Designing a minibinder against a Flavobacterium DUF3037 protein

The target was a DUF3037 domain-containing protein from Flavobacterium. Its site combined helices, strands and loops, with both hydrophobic and charged side chains.

Target sequence: MESKAVTQERITFREVYIFDMEILQNIFIQNMHEKAEDKMLFGIPFLLCKKDNNINAFASLILNQSNEIEFKIYDDGSLTNENITAFNDYIKKFLKKKRSANFYNAAQLKQSTEHFVHCLSF

Starting 90-residue minibinder: MKKKYIIFRYDAEKKELSSITLKNKTEEEMKEIVKNAVENKLTLEELKKIFGEDAELEPKAKRQPALGAPHEGMIGSYGNILILPEEEEE

Modelled complex:
Amino acid sequence: MESKAVTQERITFREVYIFDMEILQNIFIQNMHEKAEDKMLFGIPFLLCKKDNNINAFASLILNQSNEIEFKIYDDGSLTNENITAFNDYIKKFLKKKRSANFYNAAQLKQSTEHFVHCLSF
Amino acid sequence: MKKKYIIFRYDAEKKELSSITLKNKTEEEMKEIVKNAVENKLTLEELKKIFGEDAELEPKAKRQPALGAPHEGMIGSYGNILILPEEEEE
Repeated sequence: MESKAVTQERITFREVYIFDMEILQNIFIQNMHEKAEDKMLFGIPFLLCKKDNNINAFASLILNQSNEIEFKIYDDGSLTNENITAFNDYIKKFLKKKRSANFYNAAQLKQSTEHFVHCLSF
Repeated sequence: MKKKYIIFRYDAEKKELSSITLKNKTEEEMKEIVKNAVENKLTLEELKKIFGEDAELEPKAKRQPALGAPHEGMIGSYGNILILPEEEEE
């Protein structure tokens, strides 16, 4: 029985800060193409994923078609499916902790997102 | 309960972040302060004048708020950005 091969993953996760926005807006546009015209889909970014010291993906709080809060991952296409799965698992663990009302109050998330994206230059 | 709160403003064109820290406030007081500041378009400098010794203005903030951070309380709009961080430890 062979030892399994270990692939080094140089991915890290951290919270999003305001000075990350230019990079995240570029990832959003790159991911969404023409759908990026709907700035409400940008959401409220809260976690990002780095690979080799580059920001390659982020997670945002958004409202789905049923007006329920969910998170959506936007990536630049450079991450493996294993990397995306790891990020997803990290996000789920992150969400188990007590969070601001943006994480559980849809009306507040809608208002916060409207104000936030209005303040950004797309 | 009275805590320390930080209001941040982000200028997207200049890519500059400023902040003001208000001490000895409750969450309810901060909600009213933020509401009043938005309605009257108060600058952080004007808030400093209003609150005097209870306010510490940083025209170039030394730290950034984490967006979507686990800050209980309010996230409000104030100019170009809204984040109200949190508490002193007691």

Every structure and binding outcome here was computed, and none was measured. At the start, binder residues Y10, L17 and I81 lay against target I18, while the binder loop around positions 64 to 67 followed target residues 15 to 19. Each candidate was made by editing the running best binder.

The first candidate carried N80M, at a loop position with no steady target contact. It was predicted to bind more tightly and became the running best. The pose shifted and the methionine met target I18, suggesting a useful new hydrophobic contact.

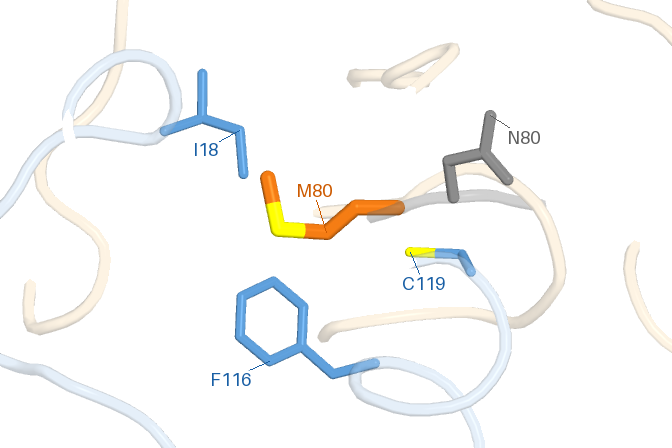
N80M near target I18, F116 and C119, with the old binder laid onto the new pose, the old side chain gray, the new one orange and target residues blue. Only one of the repeated predictions is pictured each time, with dashes for its possible hydrogen bonds; the text follows the consensus of the predictions, so the two can differ.

Next came A66K, G68Y, G76S and P85V together. In the binder loop, A66 touched target E15 and Y17, and G68 only grazed the area around target F46 and F103. On the strands, G76 brushed target H115 and F116, and P85 had no steady partner. Predicted affinity was higher, so all four were kept. K66 formed a salt bridge with target E15, despite nearby target K98. Y68 settled against target F46, L61, F94, L95 and F103 and hydrogen-bonded to the backbone of target K98 and S100. Filling that hydrophobic patch plausibly helped, though no edit was isolated.

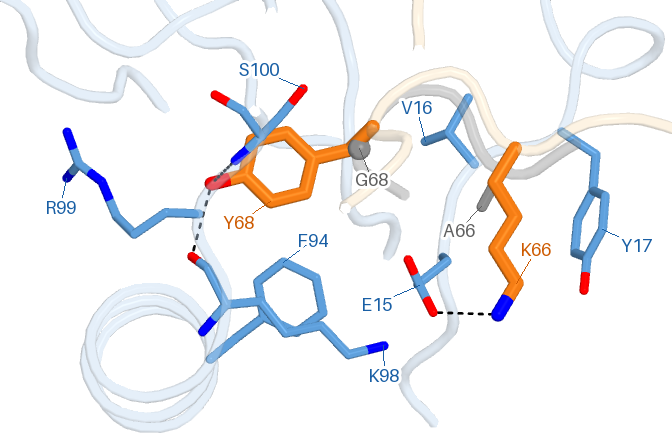
G68Y and A66K with target E15, Y17, F94, K98 and S100.

E13D and Q64M changed two loop residues. E13 skimmed target S121, while Q64 rested on target Y17 and F19 and hydrogen-bonded to the latter's backbone. This candidate was predicted to bind more weakly. Methionine kept the packing but lacked the amide for that bond, and a backbone bond between binder P65 and target I18 also disappeared. Those losses may explain the drop.

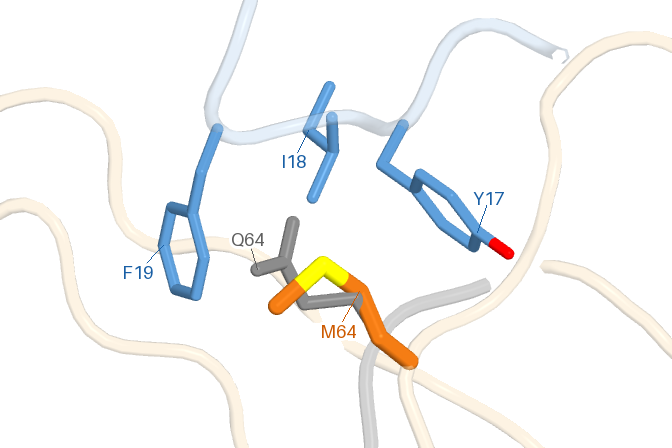
Q64M beside target Y17, I18 and F19.

A12L enlarged a loop alanine that sat against target L120. Predicted affinity was lower. Leucine touched target C119 instead, and binder Y68 lost its packing with target K98, so the larger side chain may have disturbed the fit.

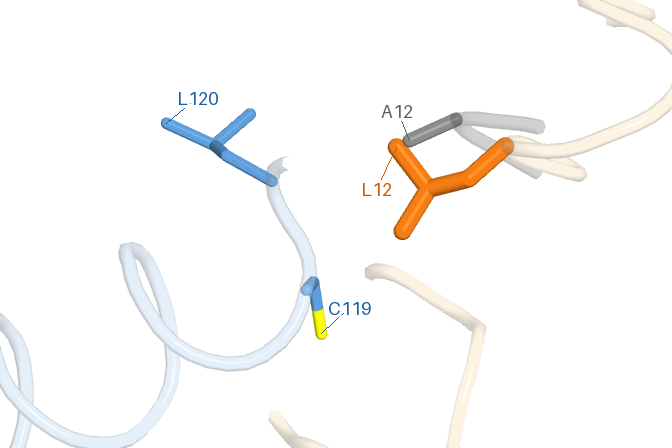
A12L with target C119 and L120.

L67E replaced a loop leucine that nestled among target I18, M21, P45 and F116 and shared a backbone hydrogen bond with target V16. The result was predicted to bind far more weakly. It could not be placed reliably on the target, probably because burying a charge among those nonpolar residues is costly.

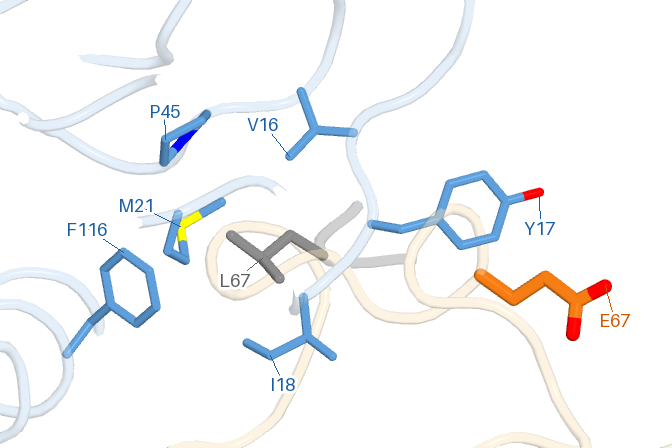
L67E laid onto the earlier pose, among target V16, I18, M21, P45 and F116.

E72G altered a loop residue with no stable contact, and I81T a strand residue lying against target F116 and C119. Together they gave higher predicted affinity and were carried forward. Both new residues made only faint contact, but binder I75 gained target S112, binder M80 gained target C119, and binder S77 hydrogen-bonded to target H115. The benefit may have come from neighbours seating better.

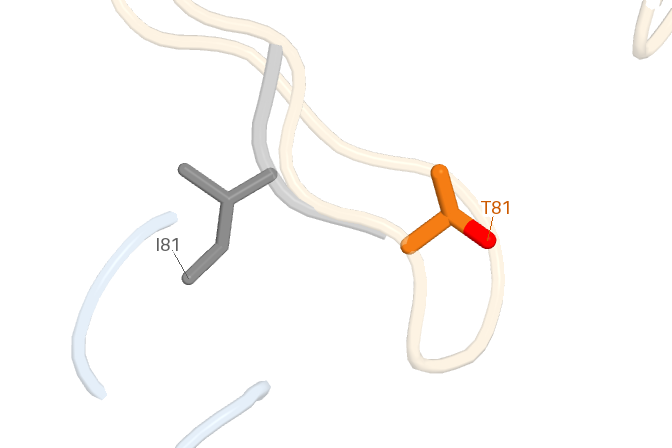
I81T, with the old binder laid onto the new pose and no target residue close enough to draw.

The following candidate paired A12I with S77F. A12 now touched target C119, and strand residue S77 both leaned on and hydrogen-bonded to target H115. The pair was predicted to bind more weakly. Isoleucine kept the cysteine contact, whereas phenylalanine found no steady partner. Losing the histidine bonds was a likely cause, although bulk at position 12 could have contributed.

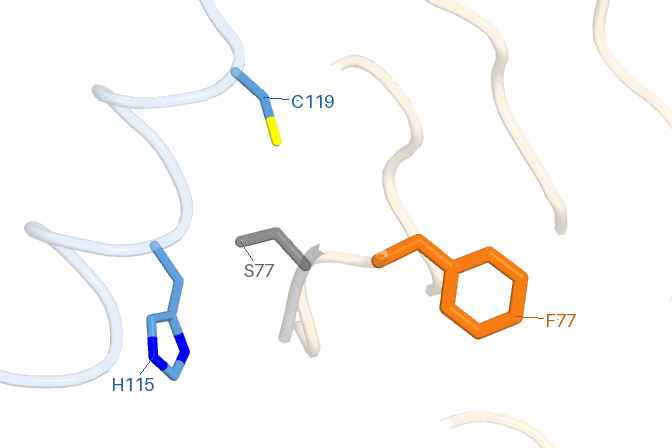
S77F near target H115 and C119.

Y10G, A69L, M74Y and G79P arrived together. On the strands, Y10 covered target I18 and F19, and M74 grazed target N102. In the loops, A69 bonded through its backbone to target S100, and G79 brushed target H118 and C119. Predicted affinity came out lower. Positions 69 and 74 kept their contacts, but 10 and 79 lost theirs, and binder S77 lost a bond to target H115. Removing the aromatic cover was one plausible cost among several.

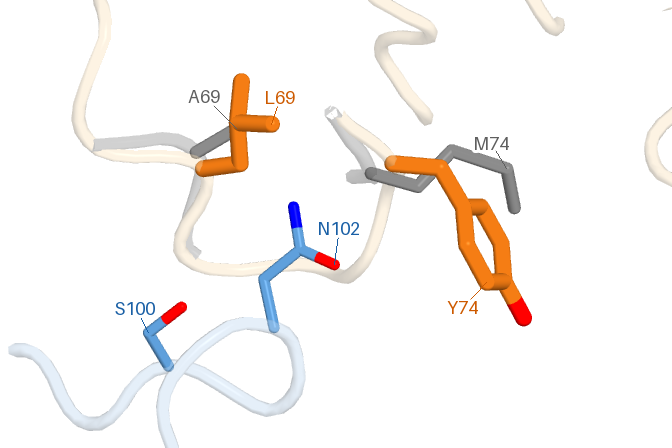
A69L and M74Y with target S100 and N102.

Y10F and K15E edited two strands, where the tyrosine lay over target I18 and F19 and the lysine lightly touched target F19 and E22. Predicted affinity was essentially unchanged, and the running best stayed. Phenylalanine held the same contacts, suggesting the hydroxyl was dispensable. The new glutamate sat near the like-charged target E22 without an evident net penalty.

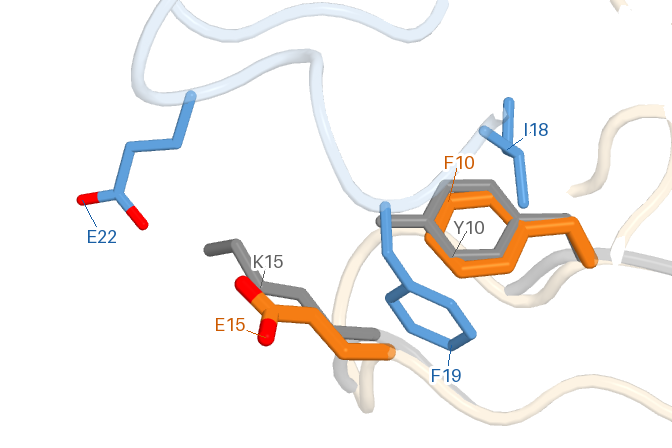
Y10F and K15E beside target I18, F19 and E22.

A12H and L67S replaced the alanine against target C119 and the leucine among target V16, I18, M21, I44 and F116. This candidate was predicted to bind much more weakly. Histidine only skimmed target L120. Serine hydrogen-bonded to the backbone of target V16 and P45 but gave up the leucine's packing, which those polar contacts apparently could not replace. The histidine's share was not separated.

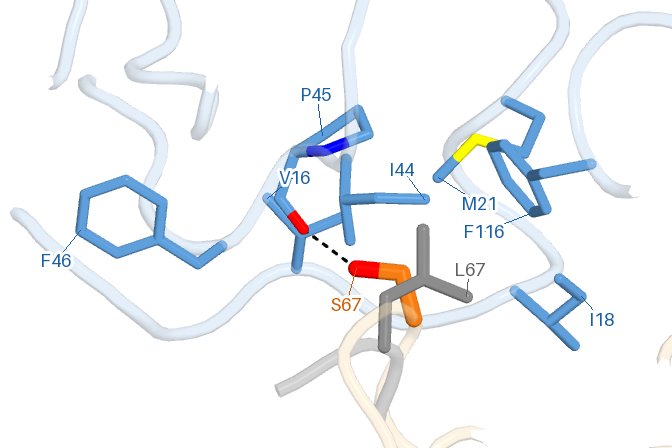
L67S among target V16, I18, M21, I44, P45 and F116.

A69R and G79A revisited the alanine whose backbone bonded to target S100 and the glycine beside target H118 and C119. Predicted affinity was lower than for the running best. R69 added a backbone bond to target N102, but binder S77 again lost a bond to target H115. Both replacements of G79 coincided with that loss, hinting that glycine suited this turn.

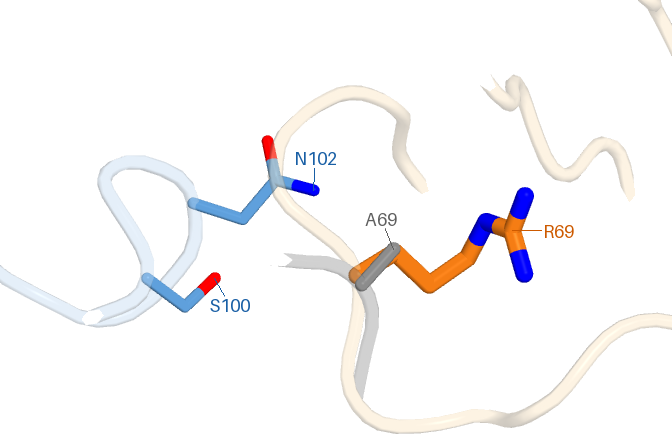
A69R with target S100 and N102.

K66Y and P70H changed the lysine that touched target Y17 and paired with target E15, and a loop proline grazing target residues 99 to 101. Predicted affinity was far lower. Tyrosine kept the packing without the salt bridge, the pose shifted, and binder P65 lost its hold on target I18. Losing the charge, the proline's rigidity or both may have unsettled the loop.

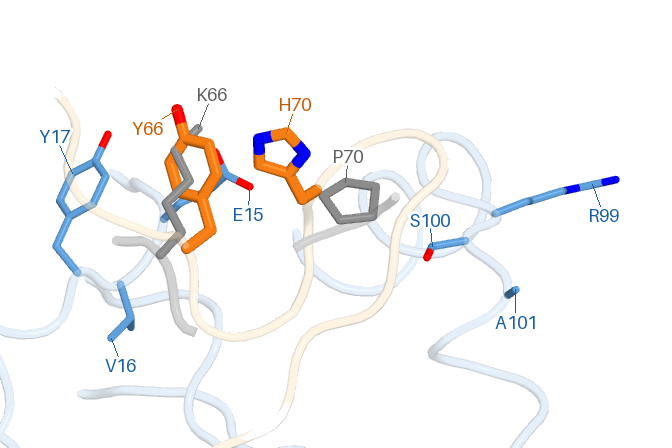
K66Y and P70H with target E15, Y17, R99, S100 and A101.

Another candidate combined A12V, at the contact with target C119, and H71K, at a loop position without a steady partner. It was predicted to bind more tightly and became the running best. Valine still touched the cysteine, lysine remained unengaged, and binder S77 gained a bond to the backbone of target H115. The edited residues' own contacts did not explain the gain.

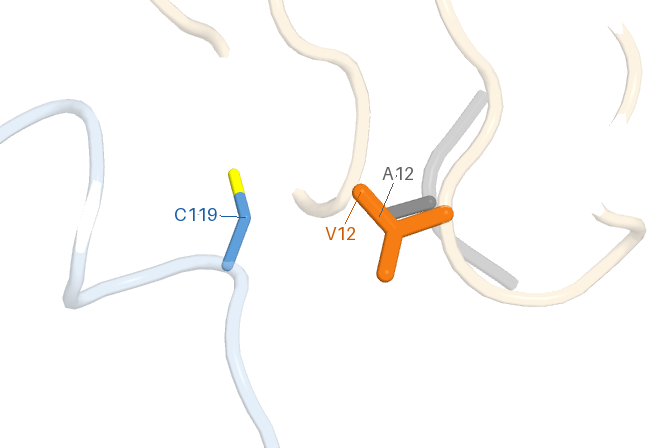
A12V beside target C119.

Y68P and S76P introduced two prolines. Y68 had contacted target F46, L61, F94, S100 and F103 and bonded to the backbone of target K98, while S76 just reached target H115. The variant was predicted to bind far more weakly, and no dependable pose emerged. Proline restricts the backbone and removes its hydrogen-bond donor, so the loop or strand may have been distorted, on top of losing the tyrosine's packing.

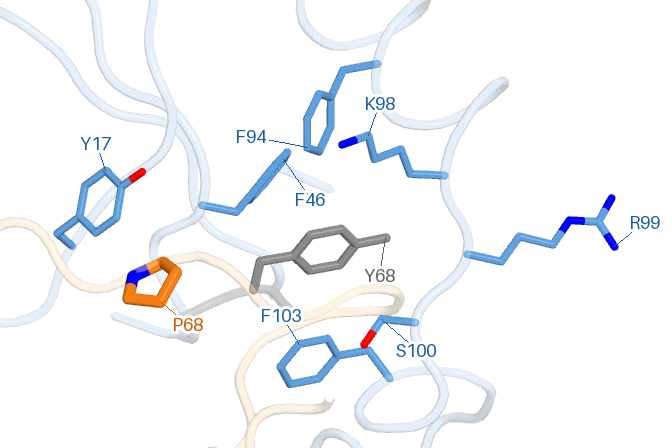
Y68P laid onto the earlier pose, near target F46, F94, K98, S100 and F103.

L67F exchanged the leucine, then resting against target P45 and F116, for an aromatic residue. It was predicted to bind about as tightly and was not adopted. Phenylalanine also reached target V16, Y17, I18 and M21, suggesting that hydrophobic character mattered more here than extra size.

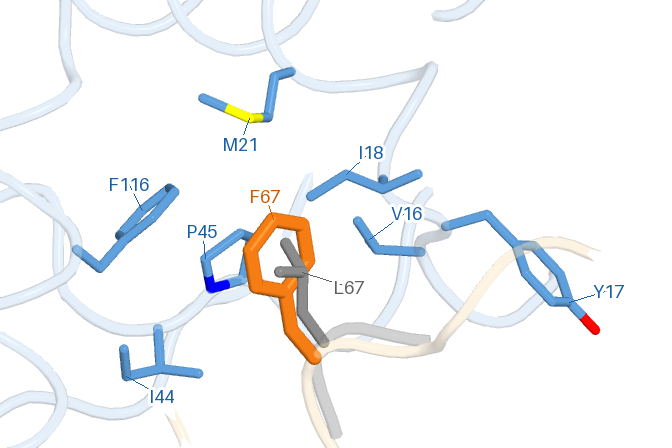
L67F among target V16, Y17, I18, M21, P45 and F116.

Y68L replaced the tyrosine that spanned the hydrophobic patch and bonded to the backbone of target K98. Predicted affinity was higher, and the edit was kept. Leucine retained only target F46, L61 and F103. Fitting those residues probably mattered more than the tyrosine's reach or hydrogen bond.

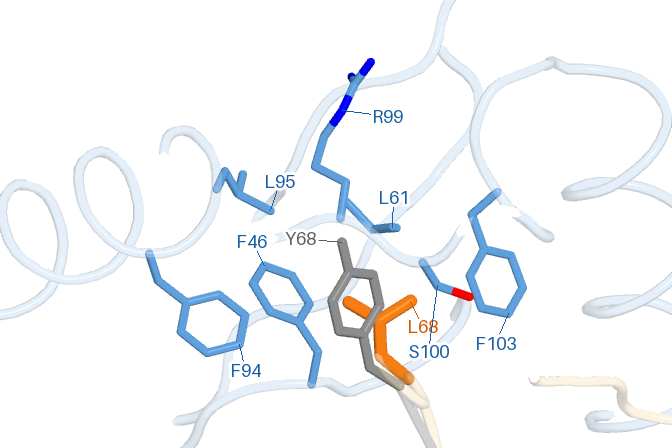
Y68L with target F46, L61, F94 and F103.

That candidate was the best overall, with a confidently modelled interface and far higher predicted affinity than the start. Relative to the start, it carried A12V, A66K, G68L, H71K, E72G, G76S, N80M, I81T and P85V.

Final sequence: MKKKYIIFRYDVEKKELSSITLKNKTEEEMKEIVKNAVENKLTLEELKKIFGEDAELEPKAKRQPKLLAPKGGMISSYGMTLILVEEEEE

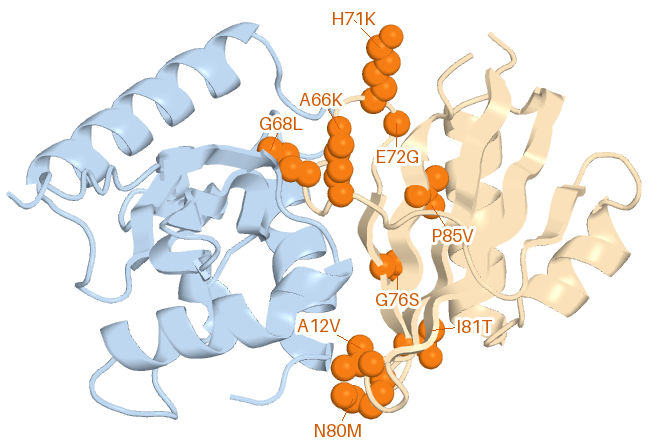
The final complex, with the target pale blue, the binder pale orange and side chains that differ from the start as orange spheres.

For this target, the predictions favored a binder loop with two hydrophobic anchors: leucine or phenylalanine at 67, facing target I18, M21, P45 and F116, and leucine at 68, facing target F46, L61 and F103. Beside them, they favored glutamine at 64 for bonding to the target backbone and lysine at 66 opposite target E15. Support appeared to come from an aromatic residue at 10 over target I18 and F19, a small polar serine at 77 against target H115, and methionine at 80 by target C119.

The predictions argued against charged or polar residues at binder position 67 and side chains larger than valine at 12. On evidence from combined edits only, they also discouraged prolines at 68 and 76, a bulky ring at 77, and replacing binder P70 or G79.